A site built from exposed backbone edges, nonpolar patches and charged side chains poses a mixed chemical problem. A binder must replace the water around each polar group it buries with a suitable partner, while also fitting closely against the nonpolar surface next door. The target here is the 8-oxo-dGTP pyrophosphatase MutT, a NUDIX family protein from Glycomyces, and the binder is a 64-residue minibinder. All structures and binding outcomes below are computed predictions, not measurements.

Target sequence: MTDIEAETGAVLRIAARILLLDQHDTVLHIGGNPCMDGVVRWFTPGGGVDPGETIADAASRELLEETGLRVGPEALGRPVGYGVFTGFPEGRLFVQKNWYFFHRTERFTPRLHSDIAYEQKFGFDWLPVDRCGSSDGMVRPGLLVDLVKRLRDGDIPPEPVSIGGSFSPRFVD

Starting binder: MTEEEKEKARKEILKLASEYFAPEKKLVESVEFIPYNNGFLVELKNGEEYMAYLIKNRIYLFEQ

Backbone model:
Amino acid sequence: MTDIEAETGAVLRIAARILLLDQHDTVLHIGGNPCMDGVVRWFTPGGGVDPGETIADAASRELLEETGLRVGPEALGRPVGYGVFTGFPEGRLFVQKNWYFFHRTERFTPRLHSDIAYEQKFGFDWLPVDRCGSSDGMVRPGLLVDLVKRLRDGDIPPEPVSIGGSFSPRFVD
Amino acid sequence: MTEEEKEKARKEILKLASEYFAPEKKLVESVEFIPYNNGFLVELKNGEEYMAYLIKNRIYLFEQ
Repeated sequence: MTDIEAETGAVLRIAARILLLDQHDTVLHIGGNPCMDGVVRWFTPGGGVDPGETIADAASRELLEETGLRVGPEALGRPVGYGVFTGFPEGRLFVQKNWYFFHRTERFTPRLHSDIAYEQKFGFDWLPVDRCGSSDGMVRPGLLVDLVKRLRDGDIPPEPVSIGGSFSPRFVD
Repeated sequence: MTEEEKEKARKEILKLASEYFAPEKKLVESVEFIPYNNGFLVELKNGEEYMAYLIKNRIYLFEQ
């Protein structure tokens, strides 16, 4: 397998995301304008894993930073799913593996923590399960929707389920 | 990318992906630019999908 980072200068990133389900069977999303095209896209809370963190640590930290909800990594447990986003911002290949955690909550009014600058944020919305995660960089979010439906119904996978994508490319000259 | 650059890249990706999959007897159905990914979705007639990026005359195919 050719090392795409060495060949292309690709950015390889590991991230944690949280499927936060309320008592109305809706999932919290954060709005953004990542393409700068005036189209608001909705993302599950989450972000990159920092040096020295476990993925559960990162999930806990990102959830607090982006929503104000304090949930420890032990309470988040193990991830329920994973998927891969790819992109090509500014001519540089970007490959991100997202690990998804699941947590139930009573609905609350999300707040950014005061020490977080987040100029891209366009508010919060609690979306129905069948609209979940369409903008987490997935071309086809159906596998994530299927996973969230299982989770809503109390079916916790014994191992994390793939929701699509591959971290390693195939290539042709 | 300009629209001209997208169309040139789409045609090259179609050509290269078709050549790549031909030994496996897999046919490319479509190649479509996806703005959010800034890349191309290659769909095969058998339903397999790949995000494709053209970098320094090489195509990189990420299975979806």

In the starting model, the binder's fourth strand pairs its backbone with the target's C-terminal segment at S166, R170 and V172. Its third strand lies against target T86 through F88, and a loop sets binder Y36 among target P34, C35, R41, F43, F85 and G137. Each round mutates the best design so far, called the parent, and is judged against it.

Round 1 brings us to Y36D/N37S. The pair is predicted to hurt binding badly. Aspartate at loop position 36 forms a salt bridge with target R41 but gives up the rest of the tyrosine's broad packing. Serine at 37 keeps the backbone pairing with target F88 and loses the hydrogen bond to the backbone of T86. The salt bridge apparently cannot repay these losses, although the two mutations cannot be weighed separately.

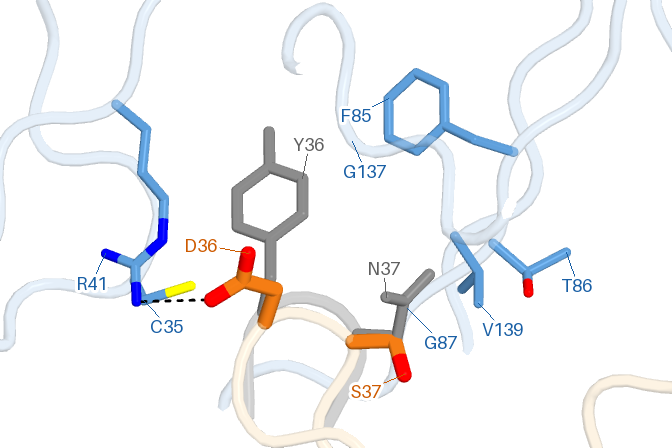
Y36D/N37S near target R41, F85 and T86, with old side chains in gray, new ones in orange and target residues in blue. The close-ups each come from a single predicted structure, whose polar contacts are dashed; a bond that most other predictions lack is treated as absent in the text.

In round 2, I59F, when placed in the parent, shifts predicted binding very unfavorably. Both residues, in the fourth strand, pair with the backbone of target V172 and rest against that valine. Elsewhere, binder M51 loses touch with target V139. The ring may be too bulky, but the local contacts do not explain so large a drop.

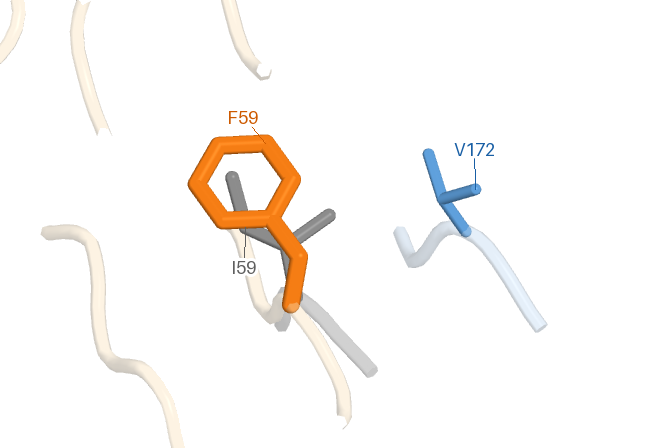
I59F beside target V172.

Round 3's Y53L/I59Y seems, in the model, to diminish affinity sharply. The variant cannot be placed reliably on the target, so only the old contacts can be read. Binder Y53, in the third strand, hydrogen-bonds to target T86 and G87 and lies against F88 and L93. A leucine side chain cannot form hydrogen bonds, but position 59 also receives a ring again, so either mutation could be responsible.

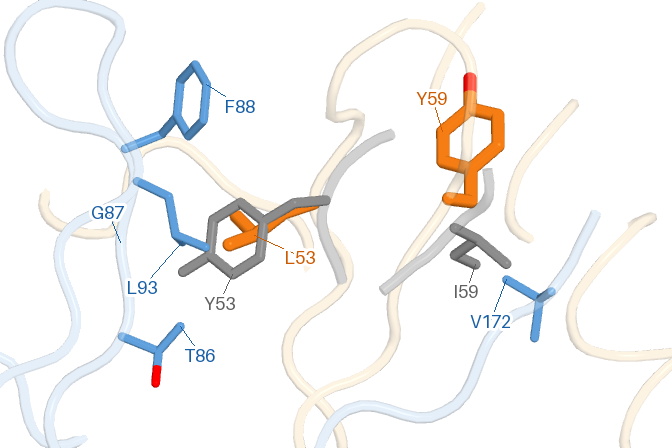
Y53L/I59Y with target T86, G87, F88, L93 and V172.

In the N37H variant of round 4, the modelled interaction is strengthened. Histidine keeps the asparagine's hydrogen bond to the backbone of target T86, and the pairing with F88 survives. It also leans on target F85 and bonds to the backbone of G137. An imidazole offers a flat face together with polar nitrogens, which probably suits a spot bordered by both an aromatic ring and exposed backbone. N37H joins the parent.

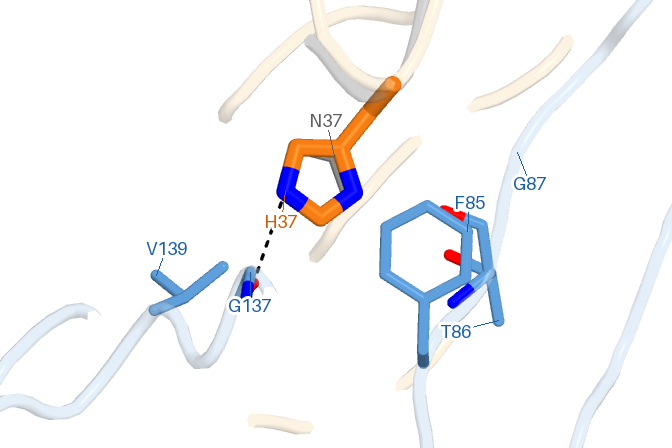
N37H among target F85, T86 and G137.

Predicted binding after H37Y/E63D, in round 5, is much weaker. Tyrosine reaches target G137 and V139, bonding to the backbone of the latter, but abandons the histidine's F85 contact and its hydrogen bonds to T86 and G137. In the fourth strand, the shorter D63 keeps the salt bridge with target R170 yet loses its backbone bonds to S166. Both changes plausibly contribute, and neither is kept.

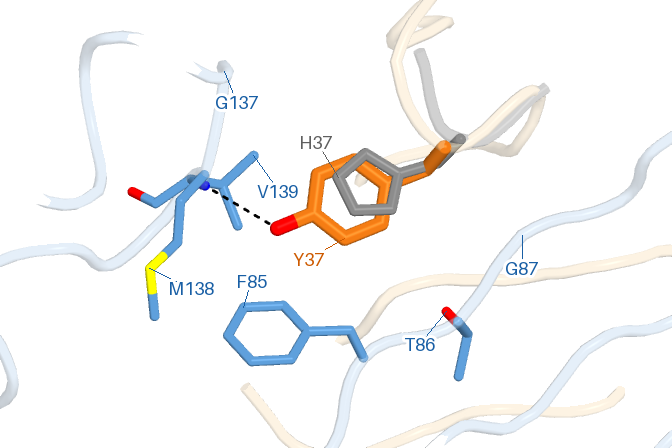
H37Y with target F85, T86, G137 and V139.

For round 6, let's consider L61K. It is predicted to hurt binding severely, and the model finds no dependable placement for the binder. The parent's L61 sits midway along the fourth strand, pairing with the backbone of target R170 and packing against that residue. Lysine would put a positive charge beside the arginine in place of a branched hydrocarbon, a likely source of the trouble.

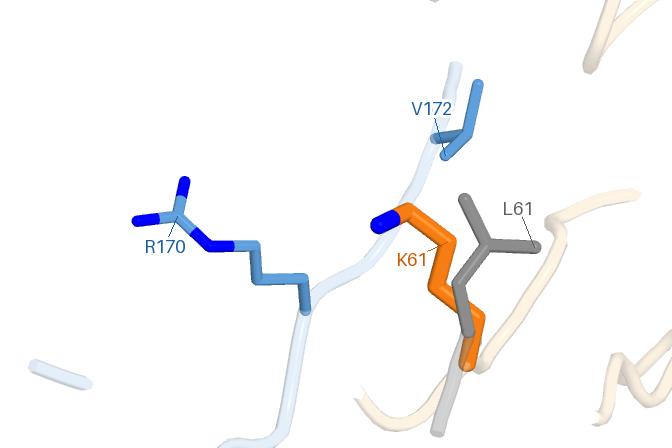
L61K near target R170 and V172.

In round 7, placing Y20D/R58M in the parent shifts computed binding far in the unfavorable direction. In the helix, D20 trades the tyrosine's packing against target R170 for a salt bridge, while binder E63 loses its own bridge to that arginine. In the fourth strand, neutral M58 forfeits the salt bridges to target E7 and D173, along with the F171 contact. New charge pairing at R170 seems a poor return for this.

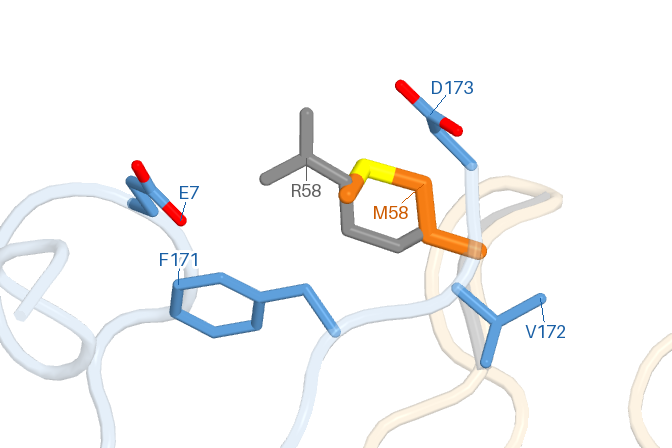
R58M with target E7, F171 and D173.

M51E/L61Y, in round 8, seems to diminish predicted affinity greatly. Locally, both mutations add something: E51, in the third strand, stays against target V139 and hydrogen-bonds to T86, while Y61 retains target R170 and reaches V172. However, binder Y50, I59 and F62 lose their packing against target R170, V172 and S168, respectively. The new side chains may be gaining contacts by displacing their neighbors.

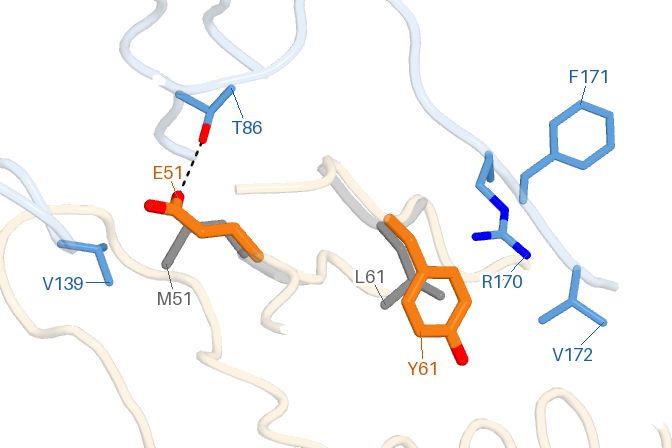
M51E/L61Y with target T86, V139, R170 and V172.

In round 9's Y50W/M51N variant, the predicted interaction is weakened. Tryptophan in the third strand still covers target R170 but lacks the tyrosine's hydrogen bond to it. Asparagine exchanges the methionine's nonpolar contact with target V139 for a hydrogen bond to T86. Binder E63 also loses its salt bridge to R170, and a new one between binder E43 and target R140 evidently does not compensate.

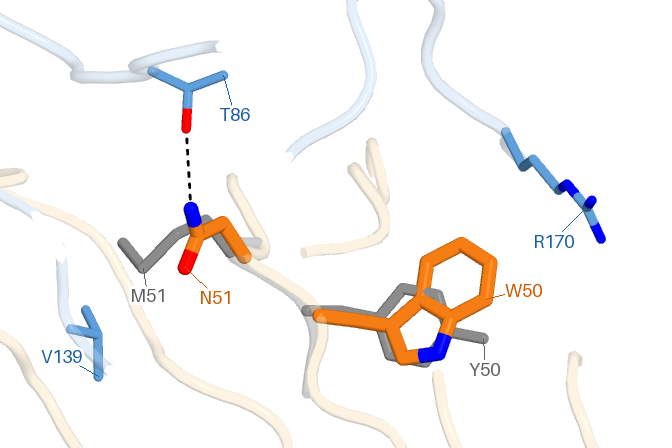
Y50W/M51N near target T86, V139 and R170.

Computed binding after Y36M/E63K, in round 10, is stronger. Methionine touches the same target residues as the tyrosine, including P34, F43 and F85, and its flexible chain may fit them more comfortably. K63 retains the backbone bonds to target S166 but replaces a salt bridge to R170 with a nearby like charge, ordinarily a penalty. The contacts do not account for the gain, and neither mutation can be credited alone. Both join N37H in the parent.

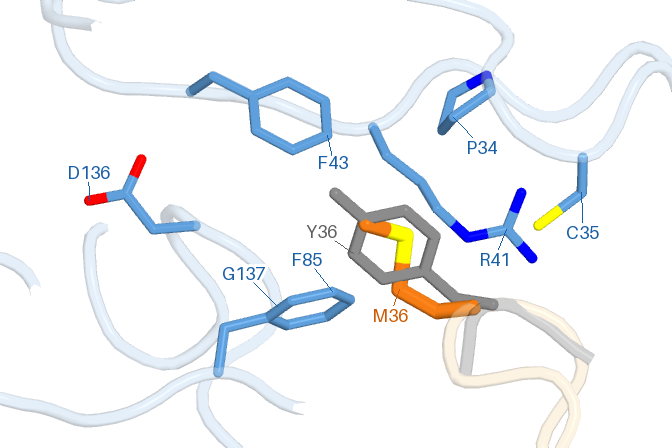
Y36M among target P34, C35, R41, F43 and F85.

Let's turn to P35V/I59V in round 11. The pair is predicted to help binding. The binder's loop proline only grazes target C35 and R41, whereas valine settles against C35. At 59, the parent's isoleucine packs against target V172 but no longer pairs with its backbone; valine gives up the packing and restores that hydrogen bond. A less constrained loop or a better seated strand could explain the result. Both mutations are carried forward.

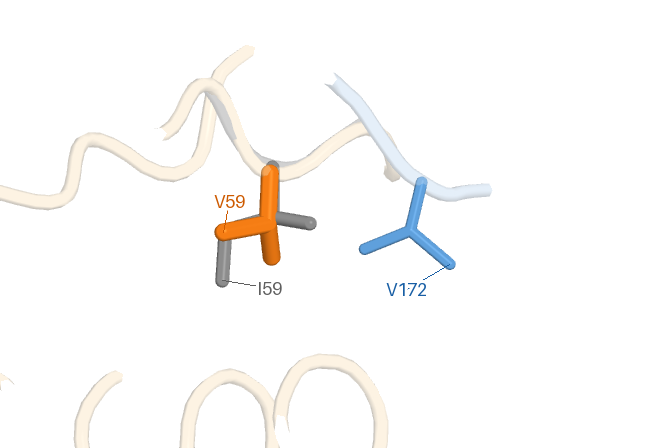
I59V beside target V172.

In round 12, N38Q/L61K, when introduced into this parent, moves predicted binding strongly for the worse. No trustworthy bound arrangement emerges. The parent's N38, in the second strand, touches target F88 and hydrogen-bonds to its backbone, a geometry that the longer glutamine might upset. Yet L61K alone has the same effect in round 6, so this round says little about glutamine.

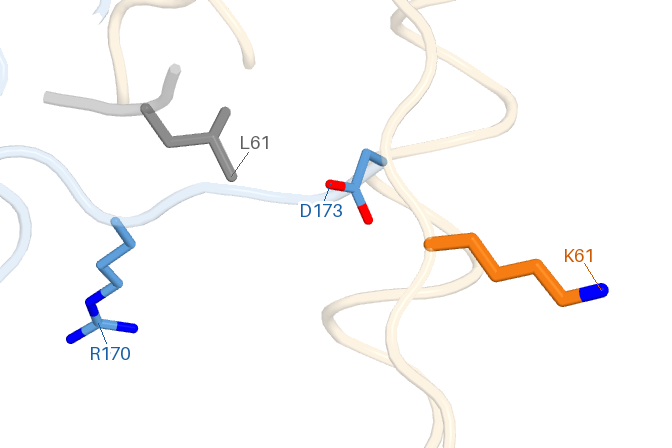
L61K near target R170 and D173, with the variant laid onto the earlier design's pose.

Round 13's A17M/N38F seems to reduce modelled affinity substantially. In the helix, M17 rests on target V172, which alanine scarcely reaches, but binder L16 loses its contact there. F38 spreads over target C35, F88 and P89 at the cost of the hydrogen bond to F88. Binder M51 and R58 also lose packing, which suggests that the added bulk disturbs the wider fit.

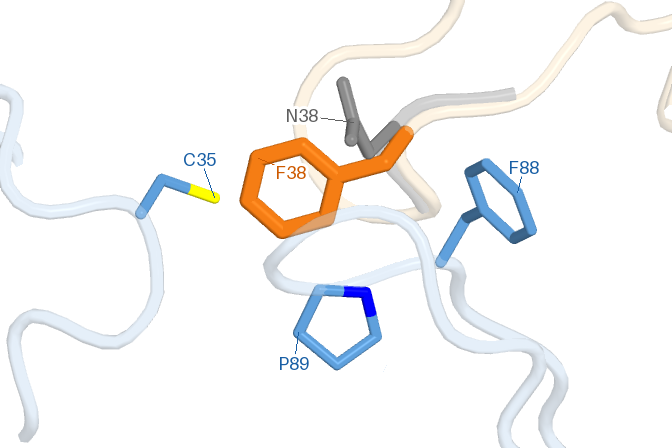
N38F with target C35, F88 and P89.

In the V59Y variant of round 14, the computed interaction is greatly weakened. The backbone at 59 now pairs with target F171 instead of V172, and the tyrosine lies against F171. Binder Y50 and L61 both lose their packing on target R170, and Y50 its hydrogen bond too. Taken with I59F, this suggests that the strand cannot accommodate a ring here without disruption elsewhere.

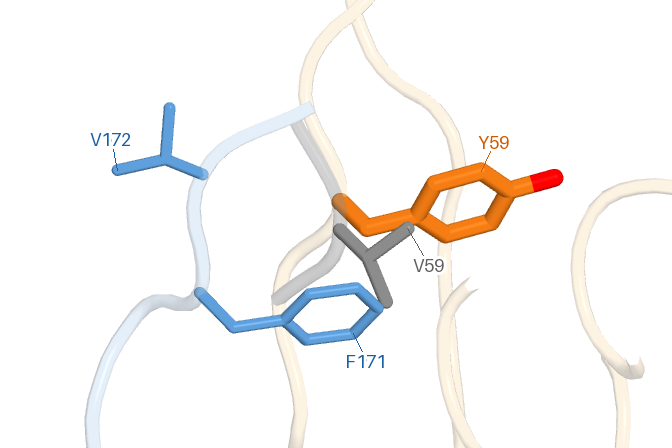
V59Y beside target F171 and V172.

Binding after Y50F/M51A, in round 15, is expected to be much weaker. Both mutations remove atoms. Phenylalanine stays against target R170 but has no hydroxyl to bond with it, and alanine falls short of target V139. Binder M36 also loses contact with target C35, R41 and G137, so trimming the third strand may loosen the loop as well.

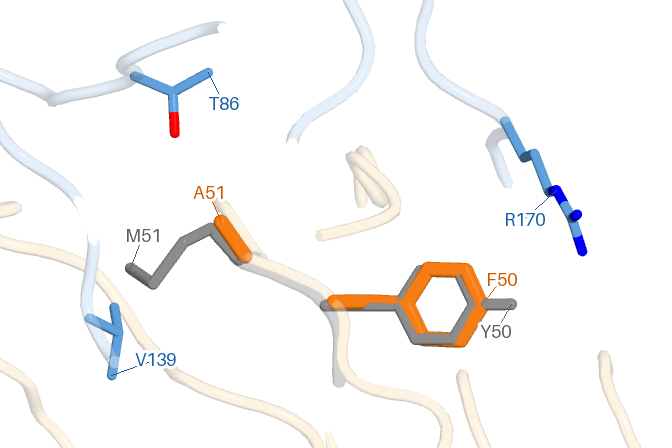
Y50F/M51A with target T86, V139 and R170.

For round 16, let's look at E24V/R58F. It is predicted to hurt binding considerably. In the helix, E24 only brushes target R170, and valine makes no lasting contact. F58 still touches target D173 but loses F171 and the salt bridges to E7 and D173. As in round 7, removing the positive charge between these acids is a plausible cause, though neither round isolates it.

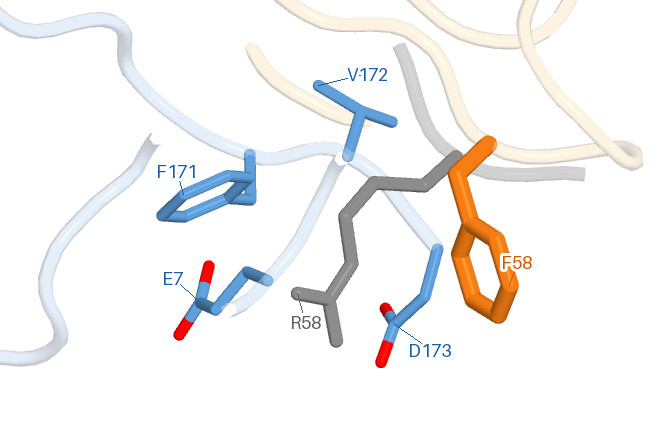
R58F near target E7, F171 and D173.

In round 17, N38L, when placed in the parent, leaves predicted binding about where it was. Leucine keeps the contact with target F88 without the hydrogen bond, and binder M51 slips off target V139. That hydrogen bond therefore looks dispensable, and its loss alone is unlikely to explain round 13. With no clear gain, the parent keeps N38.

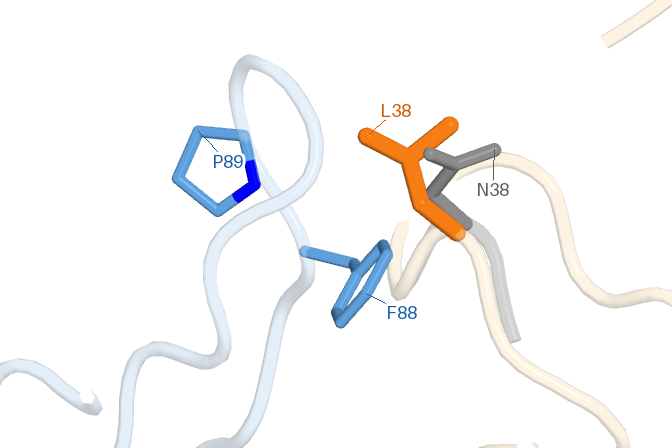
N38L beside target F88 and P89.

Y20M/E24D, in round 18, seems to leave predicted affinity essentially intact. M20 preserves the helix's packing against target R170 and V172 and adds F171, while D24 has no stable target partner. Binder Y50 loses its hold on R170, and M51 its contact with target V139. The gains and losses may roughly cancel, and the parent is unchanged.

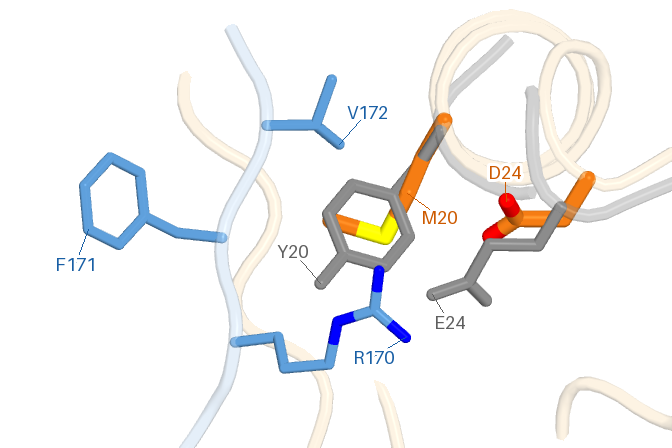
Y20M/E24D with target R170, F171 and V172.

The best design overall is the round 11 parent, P35V/Y36M/N37H/I59V/E63K. It is predicted to bind far better than the starting design, with a confidently modelled interface.

Final binder: MTEEEKEKARKEILKLASEYFAPEKKLVESVEFIVMHNGFLVELKNGEEYMAYLIKNRVYLFKQ

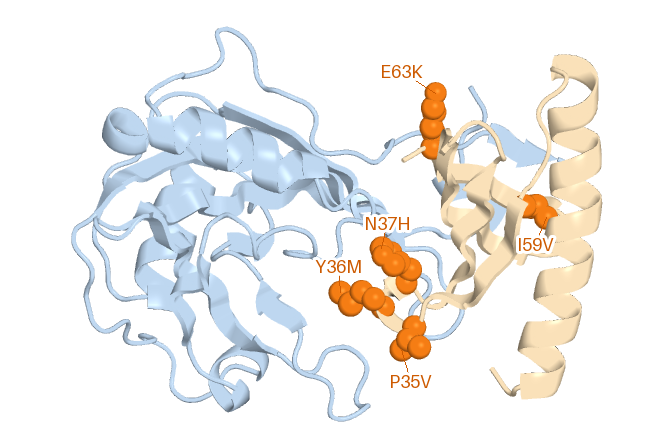
The whole final complex, with the target in pale blue, the binder in pale orange and the side chains of P35V/Y36M/N37H/I59V/E63K as orange spheres.

For this target, the predictions favor a binder loop that combines nonpolar packing with hydrogen bonds to the backbone. Position 36 suits a sizeable hydrophobic side chain, methionine or tyrosine, spanning the patch around target P34, F43 and F85. Position 37 favors histidine, the only improvement shown by a single mutation, which touches target F85 while bonding to T86 and G137. Valine fits at 35, and 38 accepts asparagine or leucine. In the third strand, the favored designs keep Y53 against target T86 through F88, along with Y50 and M51, although these positions are mutated only in pairs.

The predictions also favor a fourth strand that stays paired with the target's C-terminal segment. That means arginine at 58 between target E7 and D173, a compact branched residue at 59, and leucine at 61 against target R170, supported by tyrosine or methionine at helix position 20. Binder Y60 and F62 pack extensively but are untested, and position 63 need not be acidic. The changes to avoid are an aromatic ring at 59, lysine at 61 and, less certainly, a neutral residue at 58 or the exchange of broad packing for a salt bridge at 20 or 36.